Q: The target is a GIY-YIG nuclease family protein from Hyphomicrobiales: MDWSEFTAVADMKVTGDGNGIHVSITDVVSAQLTETVYVWLDGSGNALRIGTSKPKVSKRLLQYNRYINKALAGLGGGTPLWEANAWLDLVREQTLTAVVHQPPEIATVAGMVRPHLDIERLLIQQLNPRLNRSRR

The starting minibinder is: LDFFYEMLKGRDEDLVELYEEIRAAFGSGDNDEAARARRRSLLNDLLSLMFALDDPVDIAAAIEIYYYFEEALRQQ

The two are predicted to dock like this:
């Protein structure tokens, strides 16, 4: 995979006690980008999860802290426990990297649009990321 | 339900949700290492969220919540 149009913006690491995850912003400029596609990469550059964010991508990426750790604590939420455990297992082995792309606007009959949603859909179809499969 | 609940009406959804988790974690009767680690983790999440908020009212609310619960954590 060629990620040259994407910029690293965050990492995900295991917490100090080994039983949670923590997402930190690593590039404050890219973190402000809106209408983006982001990809969580493993240490080999394989896509683990593809998503979008209409507001600042940092807002979306920081939600991973809350939703994953809530599921790991047995408190439910939108993230299934098997997925939260998969994230935890991955970060126990390696640091994960989020990369972000803000596509250029294109003209449509309804005006200018950034096609971030279409890009997300196409990349999921092309790469079939491990942590997107259960959400189809 | 208290001062923060009224202050947070209509505020940033991530901030409101995080406050509710913080309040629940500090209101639990649990006193073990896992409970203290979760409280610390949630306060770290709030600190991170502060830098992603845009509205000064939301930022001020996040700071007030952080100071209140950081003091509560110190007293445990």
């Amino acid at each position: 995979m060629d990620w040259s149009e994407f910029t690293a913006v965050a990492d995900m690491k295991v917490t100090g006690d080994g039983n949670g995850i923590h997402v930190s912003i690593t590039d404050v400029v890219s973190a402000q980008l809106t209408e983006t596609v982001y990809v969580w990469l493993d240490g080999s550059g394989n896509a683990l999860r593809i998503g979008t964010s209409k507001p600042k991508v940092s807002k979306r990426l920081l939600q991973y802290n809350r939703y994953i750790n809530k599921a790991l604590a047995g408190l439910g939420g939108g993230t299934p426990l098997w997925e939260a455990n998969a994230w935890l297992d991955l970060v126990r082995e390696q640091t994960l990297t989020a990369v972000v792309h803000q596509p250029p606007e294109i003209a449509t009959v309804a005006g200018m649009v950034r096609p971030h949603l279409d890009i997300e859909r196409l990349l999921i179809q092309q790469l079939n990321p491990r942590l997107n499969r259960s959400r189809r | 339900l208290d001062f923060f609940y009224e202050m947070l009406k209509g505020r940033d959804e991530d901030l409101v949700e995080l406050y509710e988790e913080i309040r629940a974690a500090f209101g639990s009767g649990d006193n073990d290492e896992a409970a203290r680690a979760r409280r610390r983790s949630l306060l770290n999440d709030l600190l991170s969220l502060m830098f992603a908020l845009d509205d000064p009212v939301d930022i001020a609310a996040a700071i007030e919540i952080y100071y209140y619960f950081e003091e509560a954590l110190r007293q445990q």

All structures and binding effects here are computed predictions, not measurements.

Would you expect changing the binder's arginine 38 to phenylalanine, serine 41 to lysine and aspartate 54 to isoleucine to destabilise the complex?

A: Yes, it is likely much less stable. In the parent, Arg38 rests against target Leu75, Ser41 grazes target Asn69, and loop residue Asp54 forms a salt bridge with target Lys56. The mutant cannot be placed reliably. Losing that bridge may matter, but the replacements cannot be judged separately.

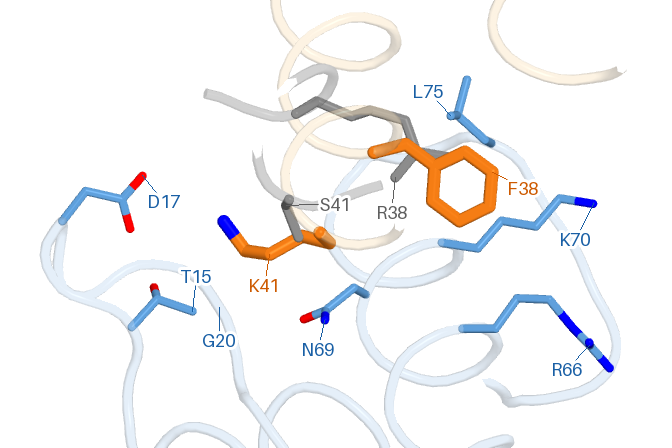
Arginine 38 to phenylalanine and serine 41 to lysine near target Asn69 and Leu75, with old side chains gray, new ones orange and target residues blue. Throughout, dashed lines are the polar contacts of just the one model drawn; the description keeps to bonds found in a majority of the models.

Q: Say what glutamate 17 to isoleucine does to the interaction.

A: It greatly loosens the predicted interaction, leaving no dependable binding position. On binder helix 2, Glu17 pairs with target Arg66 and hydrogen-bonds to target Tyr67. Isoleucine can do neither, which probably explains the loss.

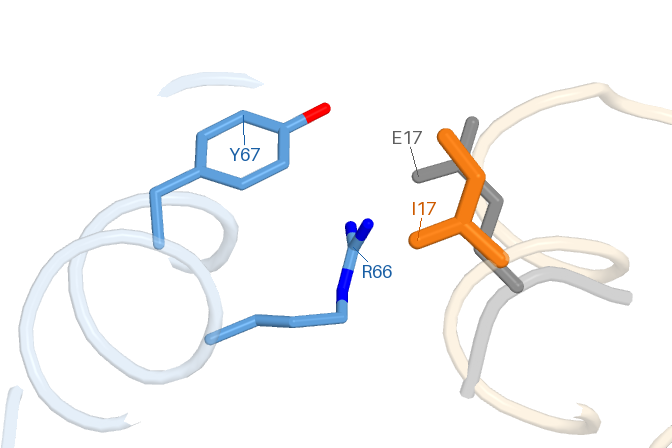
Glutamate 17 to isoleucine, with target Arg66 and Tyr67.

Q: Should a mutant with arginine 38 to tyrosine, serine 48 to glutamate and glutamine 75 to arginine be considered a gain-of-binding variant?

A: No, predicted binding falls sharply. The parent's Arg38 and Ser48 lie against target Leu75 and Leu62 respectively, while its Gln75 makes no lasting contact. The new contacts are uncertain. A charge beside the hydrophobic Leu62 could be costly, though that replacement is not isolated.

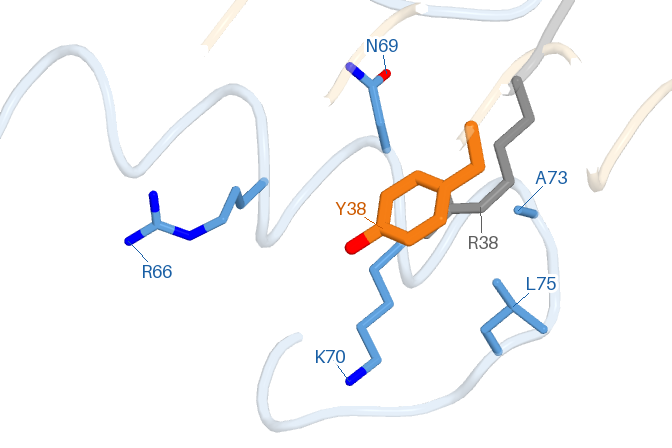
Arginine 38 to tyrosine, with target Asn69, Lys70, Ala73 and Leu75.

Q: Would you expect leucine 18 to isoleucine, glutamate 21 to glutamine and alanine 52 to arginine to destabilise the complex?

A: Yes, probably severely, and no trustworthy arrangement emerges. Binder Leu18 and Glu21 both meet target Arg66, and Ala52 sits against target Lys59. Glutamine gives up Glu21's salt bridge, while arginine brings positive charge towards a lysine; either could hurt.

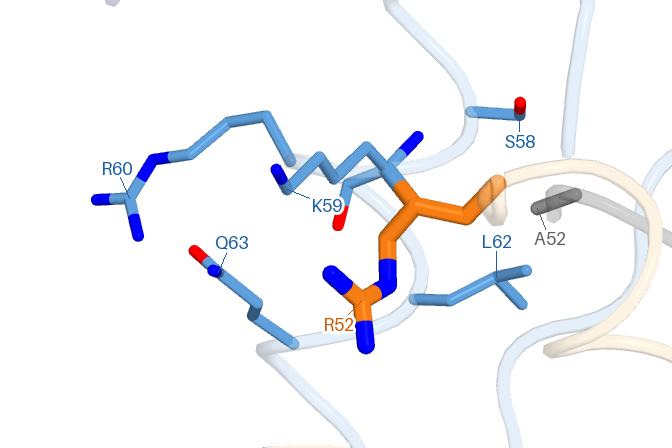
Alanine 52 to arginine, with target Ser58, Lys59 and Leu62.

Q: Say what glutamate 21 to aspartate, serine 41 to arginine and serine 48 to glutamine do to the interaction.

A: They are predicted to tighten it, and this mutant becomes the parent. Binder Asp21 still touches target Arg66 but moves its salt bridge to target Lys70. On helix 3, Arg41 packs against target Asn69, which serine only brushed. Gln48 keeps the contact with target Leu62 and adds a hydrogen bond to the backbone of target Val23. Longer reach from helix 3 may help, but the gain belongs to the set.

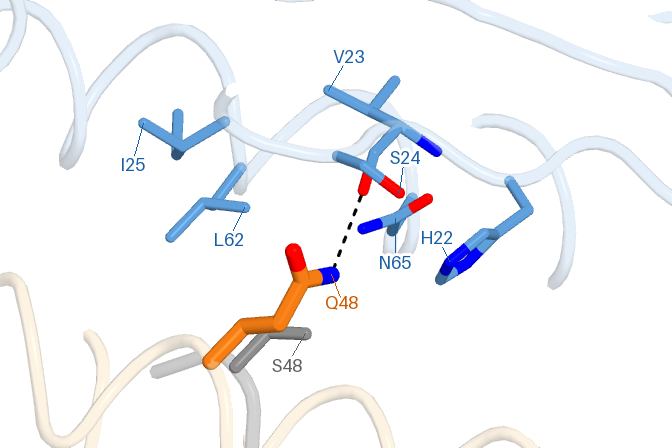
Serine 48 to glutamine, with target Val23 and Leu62.

Q: Should aspartate 12 to isoleucine be considered a gain-of-binding replacement?

A: No, a large loss is predicted, with the binder's placement unresolved. Its loop residue Asp12 forms a salt bridge with target Lys59. Isoleucine has no charge to offer, suggesting that this pair is an important anchor.

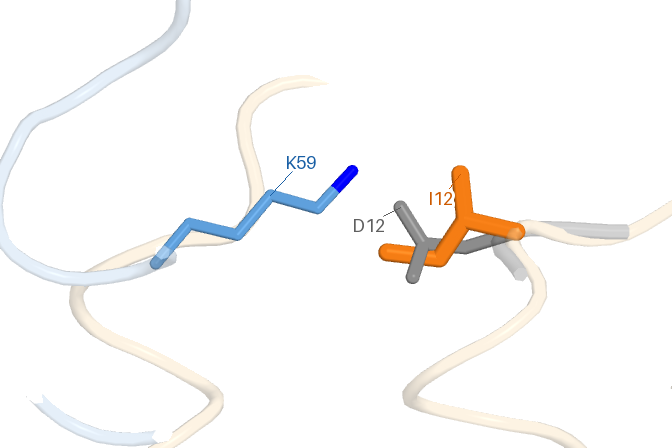
Aspartate 12 to isoleucine, with target Lys59.

Q: Would you expect alanine 37 to glutamine to destabilise the complex?

A: Yes, it is likely destabilised. Both side chains, on binder helix 3, only skim target Asp17, so the contacts do not explain the loss.

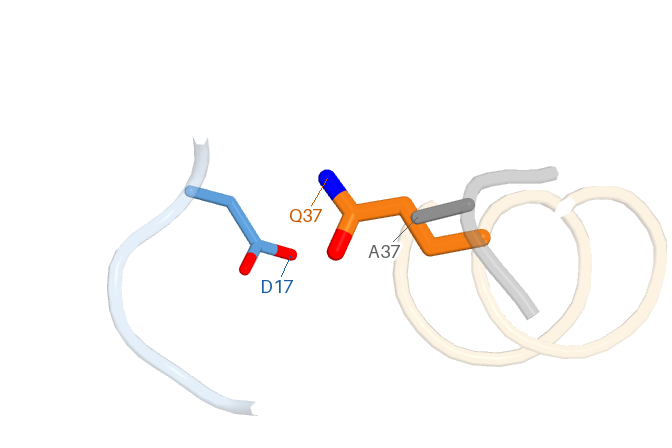
Alanine 37 to glutamine, with target Asp17.

Q: Say what leucine 18 to aspartate, alanine 37 to serine and phenylalanine 51 to proline do to the interaction.

A: They loosen it in the prediction. Binder Asp18 turns a faint contact with target Arg66 into a salt bridge, Ser37 still skims target Asp17, and Pro51 grazes target Lys56 but no longer Gln32. Backbone hydrogen bonds appear elsewhere, while binder Arg38 loses its packing with target Leu75. Proline may strain helix 3 enough to outweigh the gains.

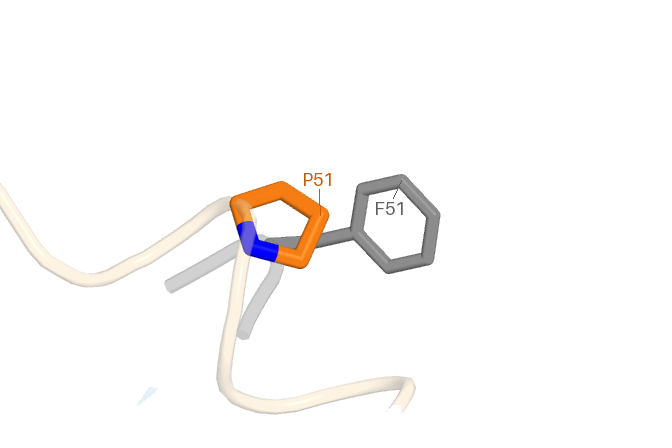
Phenylalanine 51 to proline, with no target residue near enough to draw.

Q: Should glutamate 17 to aspartate count as a gain of binding?

A: No, it is predicted to lose binding. The shorter binder side chain touches target Arg66 but loses both that salt bridge and the hydrogen bond to target Tyr67. Binder Asp14 also loses its bridge to Arg66, though Asp21 gains one. Position 17 seems to need reach as well as charge.

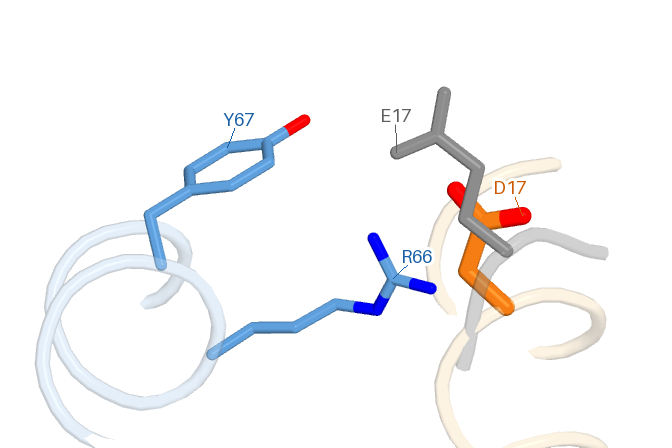
Glutamate 17 to aspartate, with target Arg66 and Tyr67.

Q: Would you expect alanine 37 to arginine, arginine 38 to valine and alanine 52 to tryptophan to destabilise the complex?

A: Yes, it is likely far less stable. Binder Arg37 gains a salt bridge with target Asp17, and Trp52 leaves target Lys59 to spread over Ile25, Val28, Ala31, Gln32 and Ser58. However, Val38 scarcely reaches target Leu75, and binder Asp14 and Asp45 lose their respective links to target Arg66 and Asn65. The added bulk may shift the binder at the expense of existing contacts.

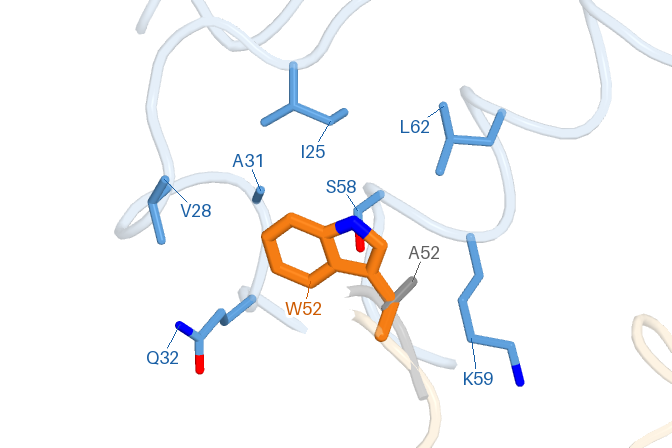
Alanine 52 to tryptophan, with target Ile25, Val28, Gln32 and Ser58.

Q: Say what aspartate 14 to glutamate does to the interaction.

A: It loosens the modelled interaction. On binder helix 2, Asp14 bridges both target Lys59 and Arg66. Glu14 keeps the Arg66 bridge and a hydrogen bond to target Gln63, but merely packs against Lys59. Despite gains elsewhere, the shorter acid seems to fit better between these charges.

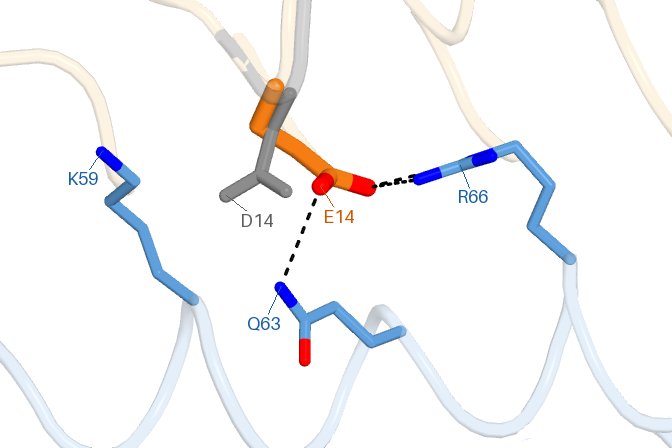
Aspartate 14 to glutamate, with target Lys59, Gln63 and Arg66.

Q: Should leucine 18 to isoleucine, alanine 37 to glycine and leucine 53 to arginine be considered a gain-of-binding combination?

A: No, expected binding drops steeply, and the complex has no reliable geometry. The original residues only brush target Arg66, Asp17 and Lys56 respectively, so contacts explain little. Glycine might weaken helix 3, or arginine might repel Lys56.

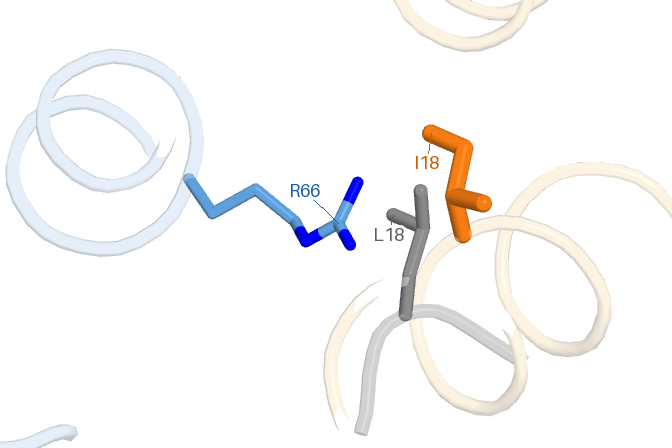
Leucine 18 to isoleucine, with target Arg66.

Q: Would you expect aspartate 21 to glutamate, aspartate 45 to asparagine and phenylalanine 51 to glutamate to destabilise the complex?

A: Yes, strong destabilisation is predicted. The parent's Asp21 bridges to target Lys70, Asp45 rests on target Asn65, and Phe51 lightly meets target Gln32 and Lys56. The mutant's contacts cannot be trusted. Since the starting design accommodates Glu21, the other replacements seem likelier causes.

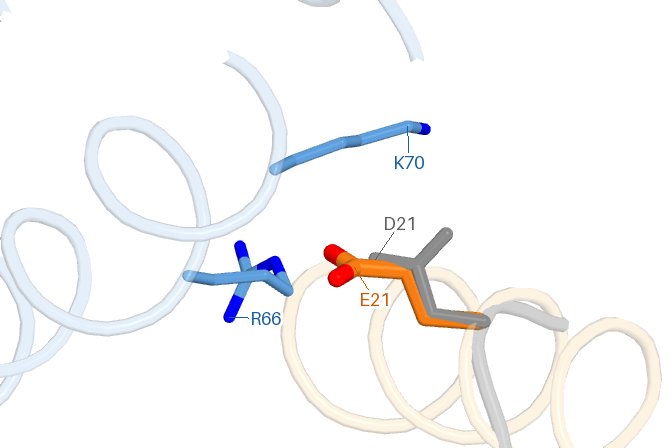
Aspartate 21 to glutamate, overlaid on the parent's pose, with target Arg66 and Lys70.

Q: Say what arginine 38 to tyrosine alone does to the interaction.

A: It greatly tightens the predicted interaction and is carried into the parent. Where arginine packed against only target Leu75, the ring covers Asn69, Lys70, Ala73 and Leu75, probably suiting this partly hydrophobic patch. Binder Arg41 adds contacts with target Thr15 and Gly20, and Asp21 bridges to target Arg66, although hydrogen bonds to target Tyr67 and Val23 disappear. The earlier loss with this tyrosine presumably reflects its companion replacements or the different parent.

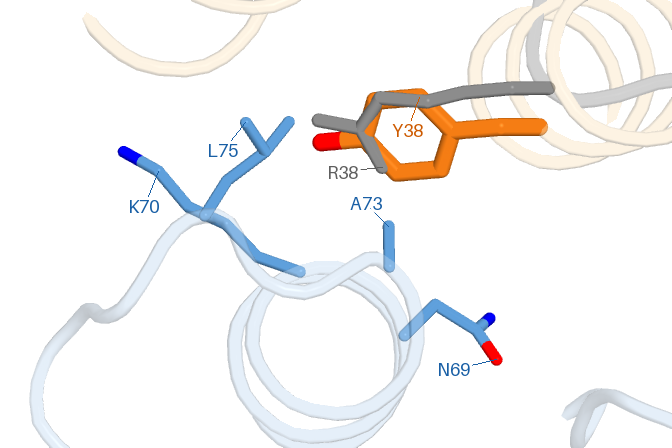
Arginine 38 to tyrosine, with target Asn69, Lys70, Ala73 and Leu75.

Q: Should a mutant with tyrosine 38 to isoleucine, arginine 41 to tyrosine and aspartate 45 to proline be considered a gain-of-binding variant?

A: No, computed binding is far weaker, with no credible placement. It removes the ring at 38, Arg41's salt bridge with target Asp17, and the side chain resting on target Asn65. Proline may also distort helix 3, which carries all these positions.

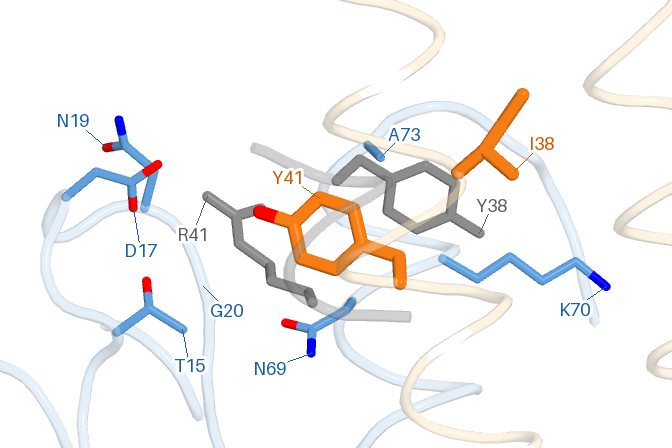
Arginine 41 to tyrosine and tyrosine 38 to isoleucine, with target Asp17, Asn69 and Ala73.

Q: Would you expect alanine 34 to lysine, asparagine 44 to alanine and aspartate 45 to glycine to destabilise the complex?

A: No, it is likely stabilised, and this becomes the parent. Binder Lys34 reaches target Ala73, where alanine had no steady contact. Position 44 still only grazes target His22, while Gly45 trades packing against target Asn65 for faint contacts with His22 and Asn65. Added reach and less crowding along helix 3 may both contribute.

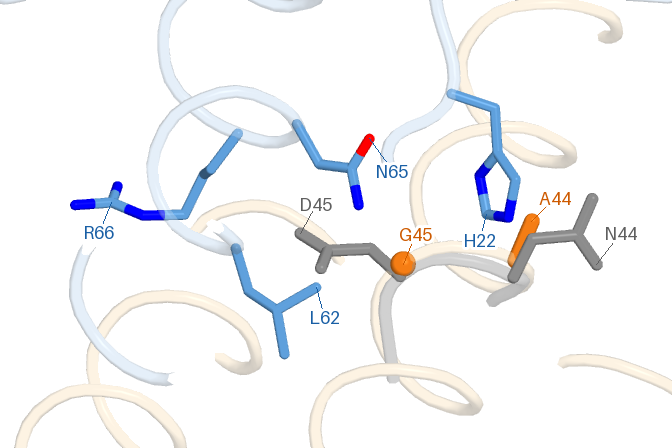
Aspartate 45 to glycine and asparagine 44 to alanine, with target His22 and Asn65.

Q: Say what arginine 41 to glutamate, leucine 49 to arginine and alanine 52 to isoleucine do to the interaction.

A: They are expected to loosen it drastically, leaving the binder's position in doubt. In the parent, Arg41 pairs with target Asp17, Leu49 brushes target Leu62, and Ala52 nestles against target Ser58 and Lys59, with a backbone hydrogen bond to Lys56. Repulsion at 41, charge beside a leucine at 49 and crowding at 52 are all plausible causes.

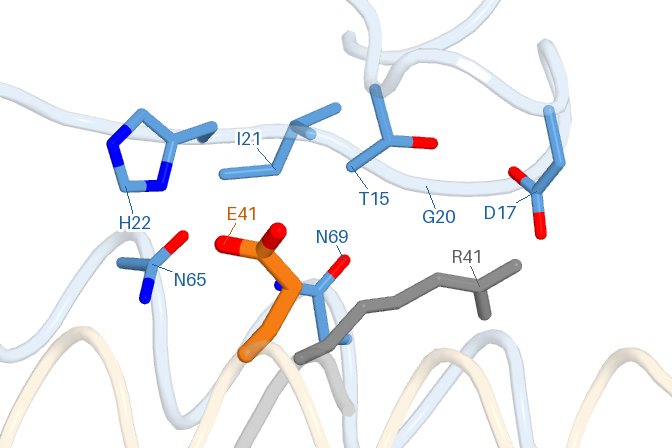
Arginine 41 to glutamate, with target Thr15, Asp17, Gly20 and Asn69.

Q: Which design is best overall?

A: The one carrying Asp21, Lys34, Tyr38, Arg41, Ala44, Gly45 and Gln48. It has a confidently modelled interface and is predicted to bind far better than the start: LDFFYEMLKGRDEDLVELYEDIRAAFGSGDNDEKARAYRRRLLAGLLQLMFALDDPVDIAAAIEIYYYFEEALRQQ

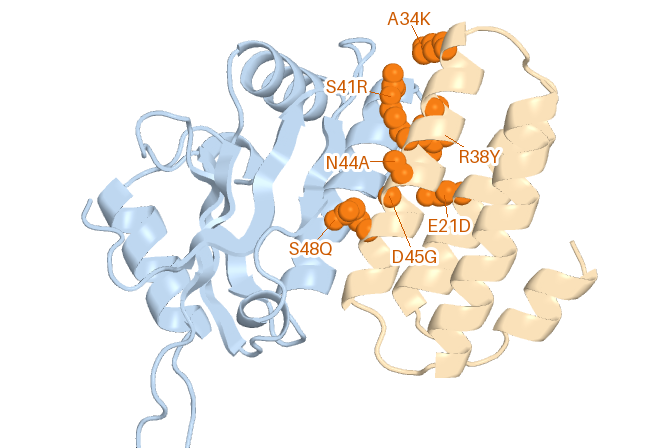
The final complex, with the target pale blue, the binder pale orange and side chains that differ from the start as orange spheres.

Q: What does this target want from a binder?

A: The predictions favor acids facing its basic residues: binder Asp12 and Asp14 at target Lys59, Glu17 at Arg66, Asp21 at Arg66 and Lys70, and Asp54 at Lys56. Length matters, with aspartate preferred at 14 and glutamate at 17.

On binder helix 3, they most clearly favor tyrosine at 38, against the target patch from Asn69 to Leu75. Support for the rest comes only from combinations: Lys34 at target Ala73, Arg41 at target Asp17, Gln48 reaching the target strand at Ile25, and small residues at 44, 45 and 52. They disfavor isoleucine in place of the acids at 12 and 17 and, less certainly, proline in helix 3, bulk at 52 and replacing Ala37.